Target, a YecA family protein from Oleispira (possibly a single domain of it): MQKNISIPFHQFANAMVTISALGSPSGLHGWLTGYLSTGARLDDAQWQVEAENYLETPEALPKPVQSLMTIFYGWVLQGLKNESMNFTLFLPESDDAELSQQVDAMAQWCKGFLDGFGAAGKISGKLDAETREVLQHFDAFSQVELTADDSPEDSEDLLHELVEHARVAALTVFLAFNQPESGETKIIDEDAPSGSGQLH

Starting binder, a 119-residue nanobody: QVQLQESGGGLVQAGGSLRLSCAASGITGIILRVAWYRQTPGKQRERIAIISLFTDPDYVDSVKGRFTISRDDAKNTMYLQMNSLIPEDTAVYYCNLKVILGKRIESFWGRGTQVTVSS

In silico complex, binder last:
């Protein structure tokens, strides 16, 4: 029986403030999502090091925060694996943050994804066209800002669209590199027409 | 500078078909969203079809099953196939793009093309 774990954003963010973290909570979620999307995995000791590095804390993580990081890792990975609607970007809630803060968190999430994807170091060859497109879109999303001229209604709709695009795109990358069963083999259709003759 | 040009409008008998095109030039960013809107005199412009990155097309109920939105990114051209037209479809049709340009998301509109469906 699988456990469903949910981590409230505000509780996580408060813990980060308590330890004087400089790294974004949303960016950390993006970083881990990007890392895991390559098929790479970290044991708990390795994850603690990467989380410390991302958060840029002045001191080693206290034991309660280390436990939180362990839970966070499992929570993110579980969300990615289920193909369900459980995976969402880790962002400030709309009733707790101004719209500009939410857009900034989304942008930091996308930048984190790129950094984590790159840090995994497993992609040495040519990426497929779909993955390259996702990375290009996340680069563009990481730079987006709201301006004073934007209407609130249009800006809320745009944020929703960007967040949904990022969610689907991240799952697409995860599925492309994270094959079930037979070790780390991909779920690639292997019925390429090697034995067939001319095609019409 | 991004420019949009609609074409394919005109006069058509009820039950007929039209295919609208929207040719985009000057695109230097990522097209996030393509939408078709229509406007009848005295009313607000209404979004009738939308297609975004990584999503299936979506339609308002009044056109679902009759209209099909599509995009050809290689040609920077967007389409609206309109079948089984009825007089209530008479309107000016506009294409709309949202494009990521550097740090901003910009919205671009065509000048519109008239569709008139006679009974």
């Amino acid at each position: 029986m699988q456990k469903n774990i949910s981590i409230p954003f505000h509780q996580f963010a408060n813990a980060m403030v308590t330890i004087s973290a400089l790294g974004s909570p949303s960016g950390l979620h993006g970083w881990l999502t990007g890392y895991l999307s390559t098929g790479a995995r970290l044991d708990d000791a390795q994850w603690q090091v990467e989380a410390e590095n991302y958060l840029e804390t002045p001191e080693a993580l206290p034991k309660p925060v280390q436990s939180l990081m362990t839970i966070f890792y499992g929570w993110v990975l579980q969300g990615l694996k289920n193909e369900s609607m459980n995976f969402t970007l880790f962002l400030p809630e709309s009733d707790d943050a101004e719209l500009s803060q939410q857009v900034d968190a989304m942008a930091q999430w996308c930048k984190g994804f790129l950094d984590g994807f790159g840090a995994a170091g497993k992609i040495s060859g040519k990426l497929d066209a779909e993955t390259r497109e996702v990375l290009q879109h996340f680069d563009a999303f990481s730079q987006v800002e709201l301006t004073a001229d934007d209407s609130p209604e249009d800006s809320e709709d745009l944020l929703h669209e960007l967040v949904e695009h990022a969610r689907v795109a991240a799952l697409t990358v995860f599925l492309a590199f994270n094959q079930p069963e037979s070790g780390e083999t991909k779920i690639i259709d292997e019925d390429a027409p090697s034995g067939s003759g001319q095609l019409h | 500078q991004v420019q949009l040009q609609e074409s394919g409008g005109g006069l058509v008998q009820a039950g007929g078909s039209l295919r609208l095109s929207c040719a985009a030039s000057g695109i230097t960013g990522i097209i996030l969203r393509v939408a078709w809107y229509r406007q009848t005199p005295g009313k607000q412009r209404e979004r009738i079809a939308i297609i975004s990155l990584f999503t299936d097309p979506d339609y308002v109920d009044s056109v679902k099953g009759r209209f099909t939105i599509s995009r050809d990114d290689a040609k920077n051209t967007m389409y609206l196939q309109m079948n089984s037209l009825i007089p209530e479809d008479t309107a000016v049709y506009y294409c709309n793009l949202k494009v990521i340009l550097g740090k901003r998301i910009e919205s671009f509109w065509g000048r519109g093309t008239q569709v008139t469906v006679s009974s």

The site was a mostly helical surface of the target. One helix supplied V134, H137, A140 and F141, a loop contributed V144 to D150, and a second helical stretch ran from D154 to A169, mixing acidic residues with L158, L162 and H165. Residues are numbered sequentially along each chain, without an antibody scheme.

At the start, the binder's CDR1 set I30 against H137, L32 against L162 and H165, and R33 in a salt bridge with E161. In CDR2, L53 and F54 lay around H137 and H165. CDR3 covered A140, F141, V144 and L158 with K98, I100 and I105, while K103 and R104 paired with E145 and D150. All structures and effects on binding here are a model's predictions, with nothing measured.

## Candidate 1

K98A+R104E modified the binder, and its predicted affinity fell sharply. In CDR3, K98 had rested on the target's L158, while R104 had hydrogen-bonded to T147 and formed a salt bridge with D150. The mutant could not be placed reliably. Removing positive charge and adding a carboxylate plausibly suited this acidic surface poorly.

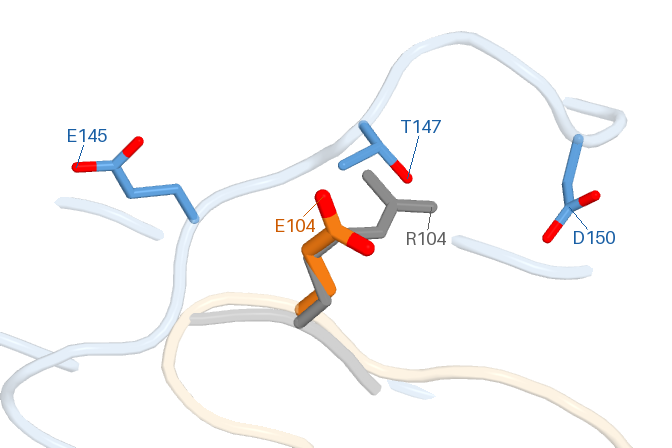
R104E beside the target's E145, T147 and D150, with the old side chain gray, the new one orange and target residues blue. The close-ups each come from a single predicted structure, whose polar contacts are dashed; only those that persist from model to model count as bonds in the text.

## Candidate 2

G102D+I105M made the binder less sticky toward the target in the model. The binder's G102 had only grazed A140 and Q143, whereas I105 had sat against V144 and L158. No dependable pose emerged, so the cost could have come from the added acid, the more flexible methionine, or both.

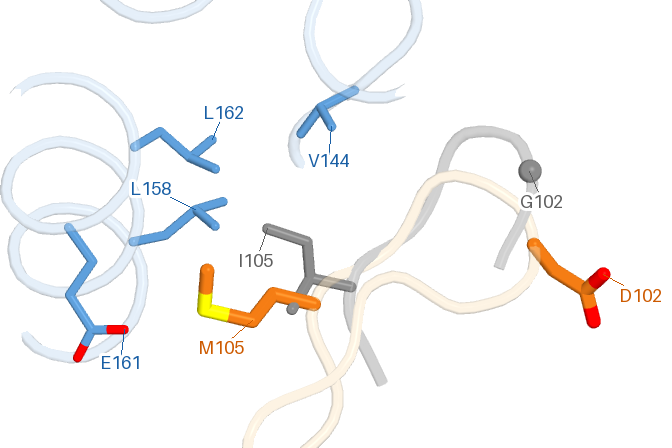
I105M and G102D, with the target's V144, L158, E161 and L162.

## Candidate 3

For I30L+I105M, the predicted effect on binding was unfavorable. The original isoleucines had touched the target's H137 and its V144 and L158, respectively, and the new arrangement was uncertain. Methionine at 105 was common to this loss and the last, which cast suspicion on it without isolating it.

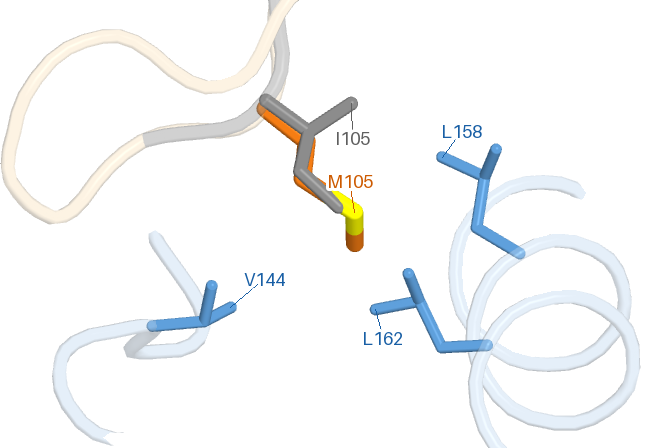
I105M near the target's V144, L158 and L162.

## Candidate 4

With R104K+I105T applied, binding was predicted to weaken. Lysine kept the charge that had paired with the target's D150, but threonine offered less hydrophobic surface to V144 and L158. That is a possible explanation, though the model settled on no pose to check it against. The starting design remained the baseline.

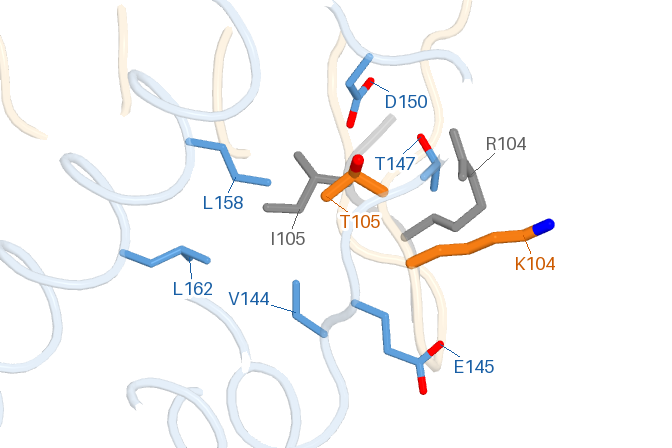
I105T and R104K, with the target's V144, T147, D150 and L158.

## Candidate 5

F54Y changed CDR2, and the predicted affinity rose. Phenylalanine had lain against the target's V134, H137, V168 and A169. Tyrosine gave up V134 but kept the rest, reached H165 and hydrogen-bonded to H137. A hydrophobic patch edged by histidines seems well suited to a ring with a polar tip. This lone mutation became part of the baseline.

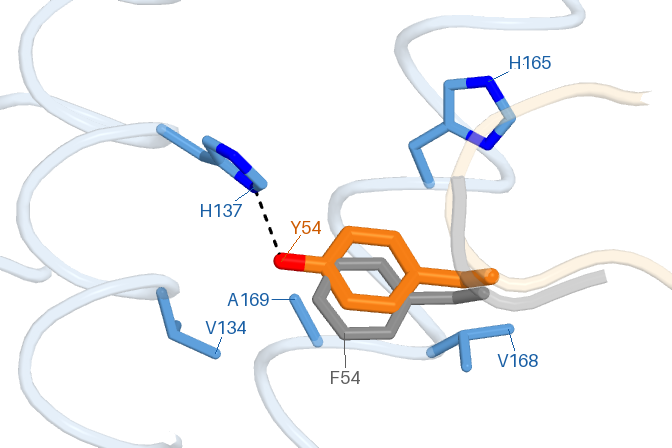
F54Y among the target's V134, H137, H165, V168 and A169.

## Candidate 6

L32I+G102E left the binder less sticky by prediction. The binder's L32 had bridged L162 and H165, but isoleucine held only L162, and E102 found no stable partner where glycine had skimmed the target. Although K103 picked up Q143, it packed less against E145, and Y54 lost both its packing and its hydrogen bond with H137. The disturbance apparently spread beyond the mutated positions.

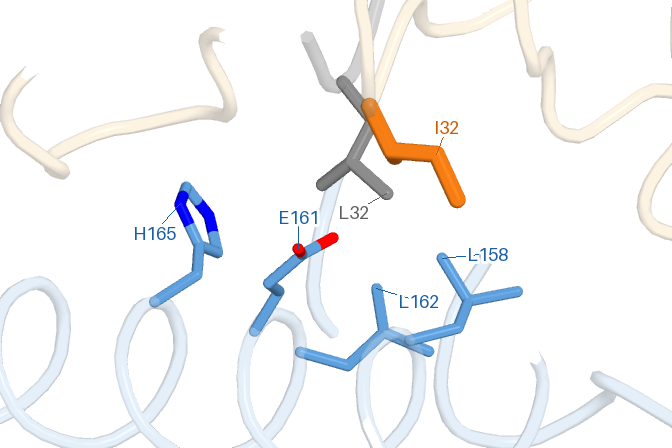
L32I facing the target's L158, E161, L162 and H165.

## Candidate 7

The computed verdict on L32I+I100G+R104T was strongly unfavorable. These positions had engaged the target's L162 and H165, F141, and D150, respectively, and the mutant had no trustworthy placement. Glycine stripped away the side chain covering F141 and probably loosened CDR3, but the three mutations could not be separated.

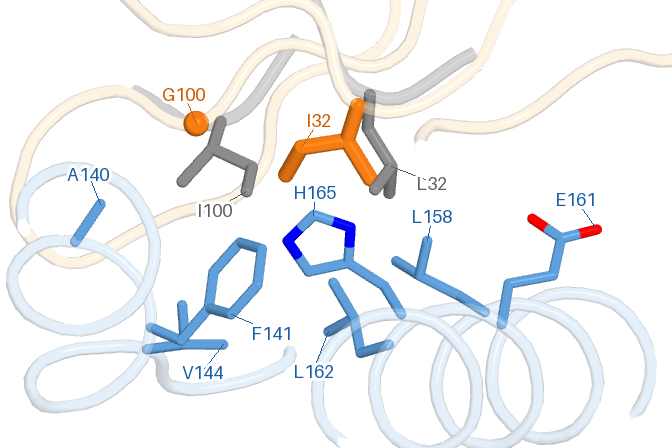
L32I and I100G, with the target's F141, V144, L162 and H165.

## Candidate 8

With L32R+R33K, expected binding dropped steeply. The binder's L32 had nestled against L162 and H165, next to the salt bridge from R33 to E161. The model could not dock the mutant convincingly. Lysine preserved the charge at 33, so I would sooner suspect the long, charged arginine at a partly hydrophobic spot.

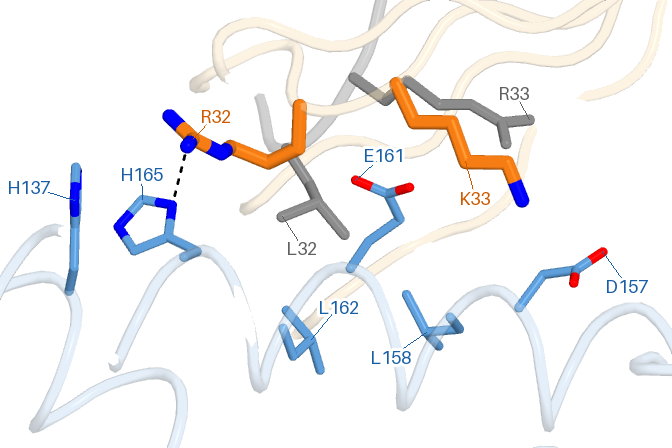
L32R and R33K near the target's E161, L162 and H165.

## Candidate 9

S52Q+L53A altered CDR2, and the modelled affinity fell. Like serine, glutamine at 52 hardly met the target. L53 had fitted among H137, F141 and H165, with a backbone hydrogen bond to H165, whereas alanine merely brushed the histidines. The binder's K98 also left L158, while K103 gained Q143. An underfilled space at 53 was the likeliest explanation.

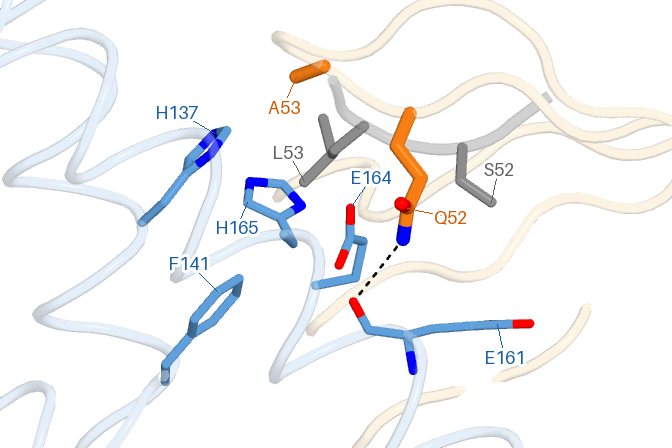
L53A and S52Q, with the target's H137, F141, E161 and H165.

## Candidate 10

I30L+K98R rendered the binder stickier in the prediction. Leucine at 30 kept the target's H137 and extended to A140, while arginine at 98 made lighter contact with L158 than lysine had. Elsewhere, the binder's I100 gained V144 and R104 settled against T147, suggesting better seating of CDR3. I30L had also been in candidate 3, so its companion evidently mattered. Both mutations entered the baseline.

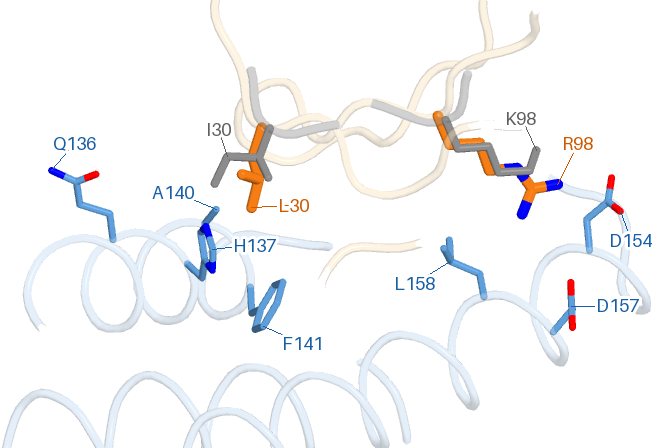
I30L and K98R, with the target's H137, A140, D157 and L158.

## Candidate 11

L32T+K103T was judged about neutral for predicted binding. Threonine at 32 lost the leucine's packing with the target's E161 and L162 and scarcely reached H165. T103 gave up the salt bridge to E145 but retained the packing and the backbone-to-backbone hydrogen bond, which needs no particular side chain. That bond, and Y54 regaining V134, may have cushioned the losses. The baseline was unchanged.

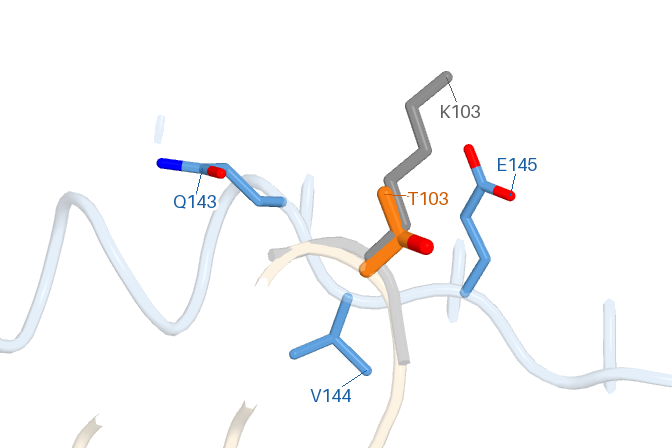
K103T alongside the target's Q143, V144 and E145.

## Candidate 12

With L53F applied, predicted binding was greatly reduced. Leucine had occupied the space between the target's H137, F141 and H165. Phenylalanine kept only H137 and turned toward E133, as though the ring could not fit. The binder's L30 lost A140, and new contacts from L32 to F141, Y54 to V134 and R98 to D157 did not compensate. Together with the alanine result, this suggested a space sized for leucine.

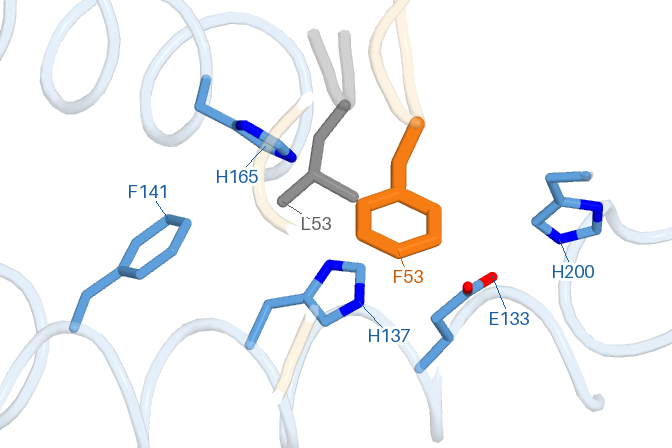
L53F, with the target's E133, H137, F141 and H165.

## Candidate 13

Y54T+R98L sent the predicted affinity far down. Threonine retained only the target's H165, giving up the hydrogen bond to H137 and the packing against H137, V168 and A169. The binder's L32 also slipped off E161 and H165, although L30 reached F141. L98 met L158 more fully than arginine had, but removed a positive charge from an acidic neighborhood. Either mutation could have contributed, the missing ring most visibly.

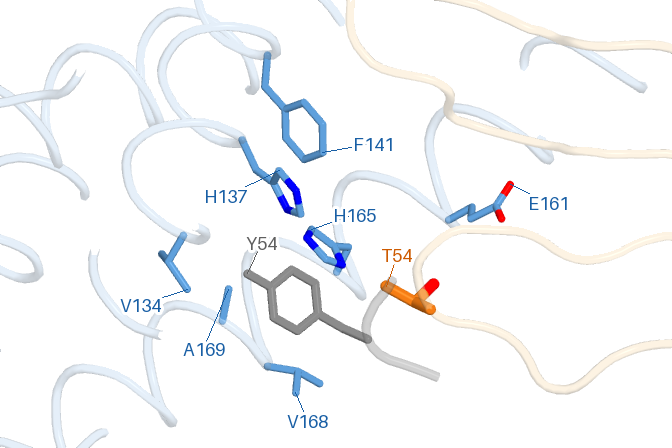
Y54T facing the target's H137, H165, V168 and A169.

## Candidate 14

R33K+R104Y+I105L made the modelled binder much less sticky. K33 formed a salt bridge with the target's E161, which R33 by now only grazed, and Y104 added E145 to the existing T147 contact. However, L105 kept just L158, where isoleucine had also met V144 and L162, and the binder's L53 lost F141. The polar gains apparently could not repay the lost hydrophobic packing.

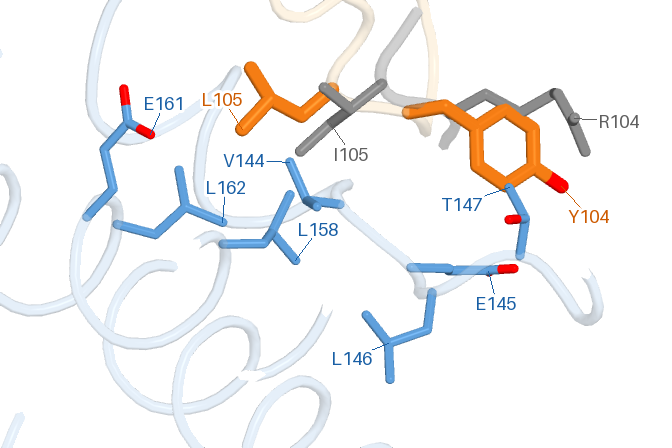
I105L and R104Y, with the target's V144, E145, T147, L158 and L162.

## Candidate 15

For R33H+I105W, the predicted effect was favorable. Histidine lay against the target's E161 and hydrogen-bonded to it, replacing arginine's glancing contact. Tryptophan left V144 and L162 but spread across D150, D154 and L158, where its broad ring may have made up for them. The binder's L30 gained F141, R98 formed a salt bridge with D157, and D73 no longer sat near the like-charged E133, though L32 lost H165. The pair was carried into the baseline and shared the credit.

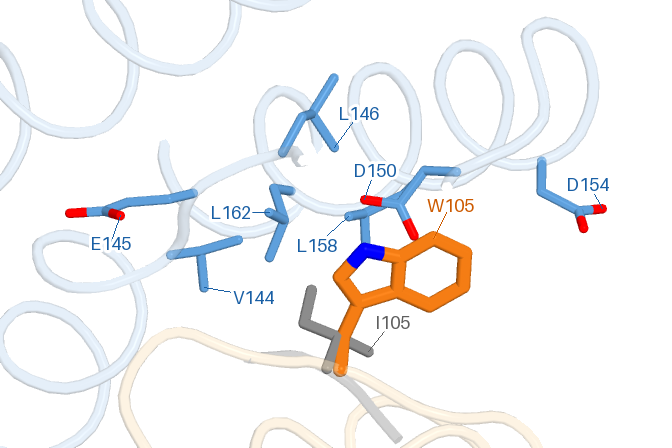
I105W, with the target's V144, D150, D154, L158 and L162.

## Candidate 16

With L30I+I100V+K103R applied, expected binding weakened greatly. R103 reproduced the lysine's interactions with the target's E145. However, I30 lost A140 and F141, and the shorter V100 lost A140 and V144. The binder's L53 also left F141, Y54 packed less against H137, and W105 shifted from D154 toward V144 and L146. Thinner coverage around A140 and F141 was the probable cause.

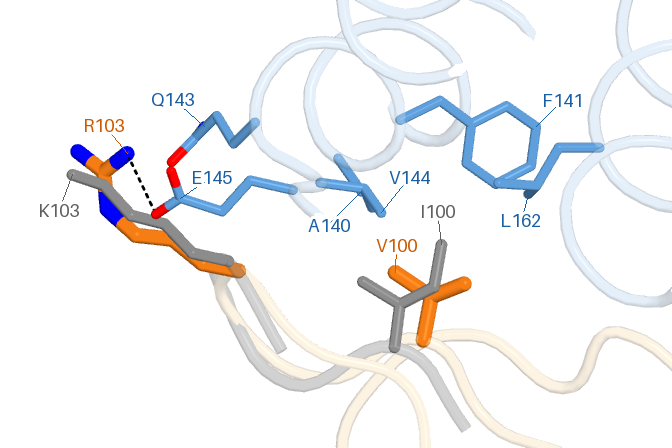
I100V and K103R, with the target's A140, F141, V144 and E145.

## Candidate 17

R98L+W105Q changed CDR3, and the computed affinity fell sharply. R98 had formed salt bridges with the target's D157 and E161 and leaned on L158, whereas leucine only brushed E161. Glutamine at 105 kept L158 and hydrogen-bonded to D150 but lost the ring's packing against D150 and D154. The binder's I100 also left A140. One small polar group seemed a poor exchange for the lost charge pairing and aromatic surface.

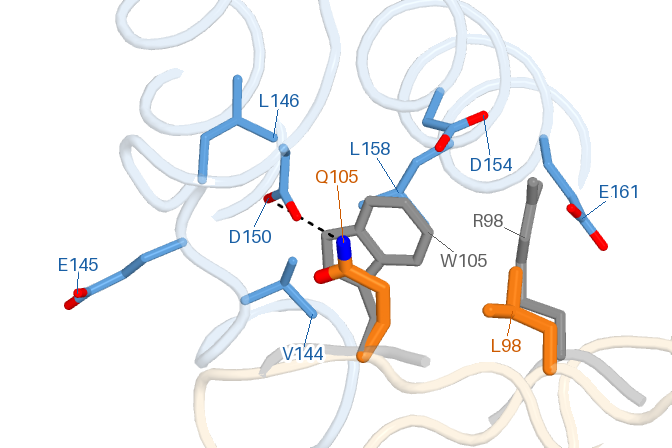
W105Q and R98L, with the target's D150, D154, L158 and E161.

## Candidate 18

V34M+D56G+R104N rendered the binder stickier in the model. Positions 34 and 56 had no lasting target contact before or after, and asparagine at 104 gave up arginine's faint touch on the target's T147. The binder's L32 regained H165, while I100 lost A140. These contacts did not explain the gain, which may have come indirectly through loop shape. All three mutations were kept.

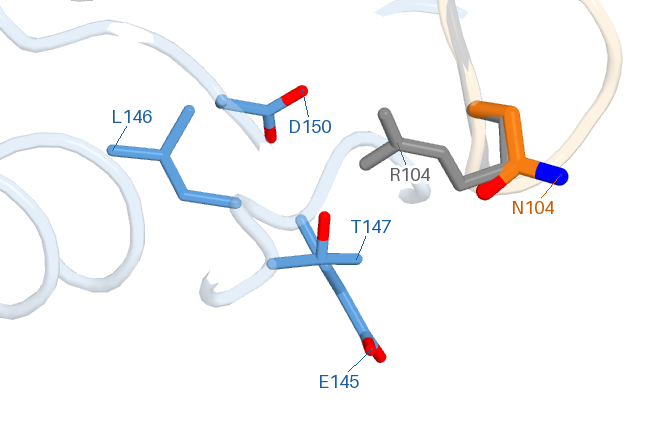
R104N near the target's E145, L146, T147 and D150.

## The resulting design

Candidate 18 was the best overall, with a confidently modelled interface and predicted binding far better than the start. It carried I30L+R33H+V34M+F54Y+D56G+K98R+R104N+I105W.

Final sequence: QVQLQESGGGLVQAGGSLRLSCAASGITGLILHMAWYRQTPGKQRERIAIISLYTGPDYVDSVKGRFTISRDDAKNTMYLQMNSLIPEDTAVYYCNLRVILGKNWESFWGRGTQVTVSS

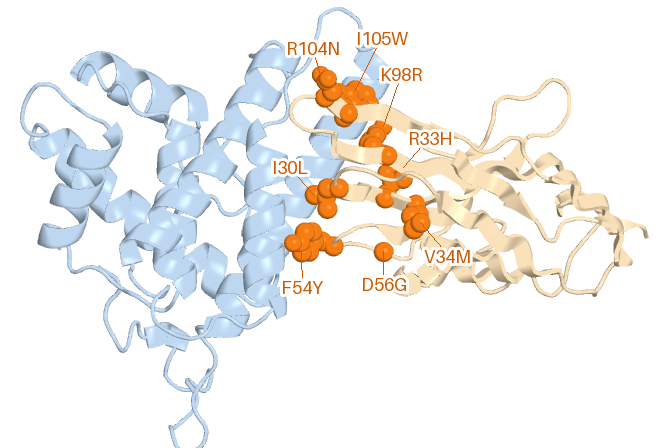
The final complex, with the target pale blue, the binder pale orange and side chains that differ from the start as orange spheres.

The predictions favor close hydrophobic coverage of the target's H137, F141, L162 and H165, supplied by the binder's L30, L32, L53 and I100, although threonine at 32 was tolerated in one pairing. The clearest preferences, each tested alone, were leucine over phenylalanine at 53 and tyrosine over phenylalanine at 54, where the ring covers V168 and A169 and hydrogen-bonds to H137.

Along the acidic stretch, the predictions favor a hydrogen-bonding histidine at 33 facing E161, a positive arginine at 98 near D157 and E161, and a broad tryptophan at 105 over D150, D154 and L158, though each arrived with another mutation. At 103, the backbone bond to E145 appears to matter more than the charge, and the arginine at 104 was ultimately dispensable.

They argue against enlarging 53 to an aromatic ring and, on the weaker evidence of combined mutations, against shrinking 53, 54 or 100, removing the charge at 98, putting arginine at 32, or adding acids at 102 or 104.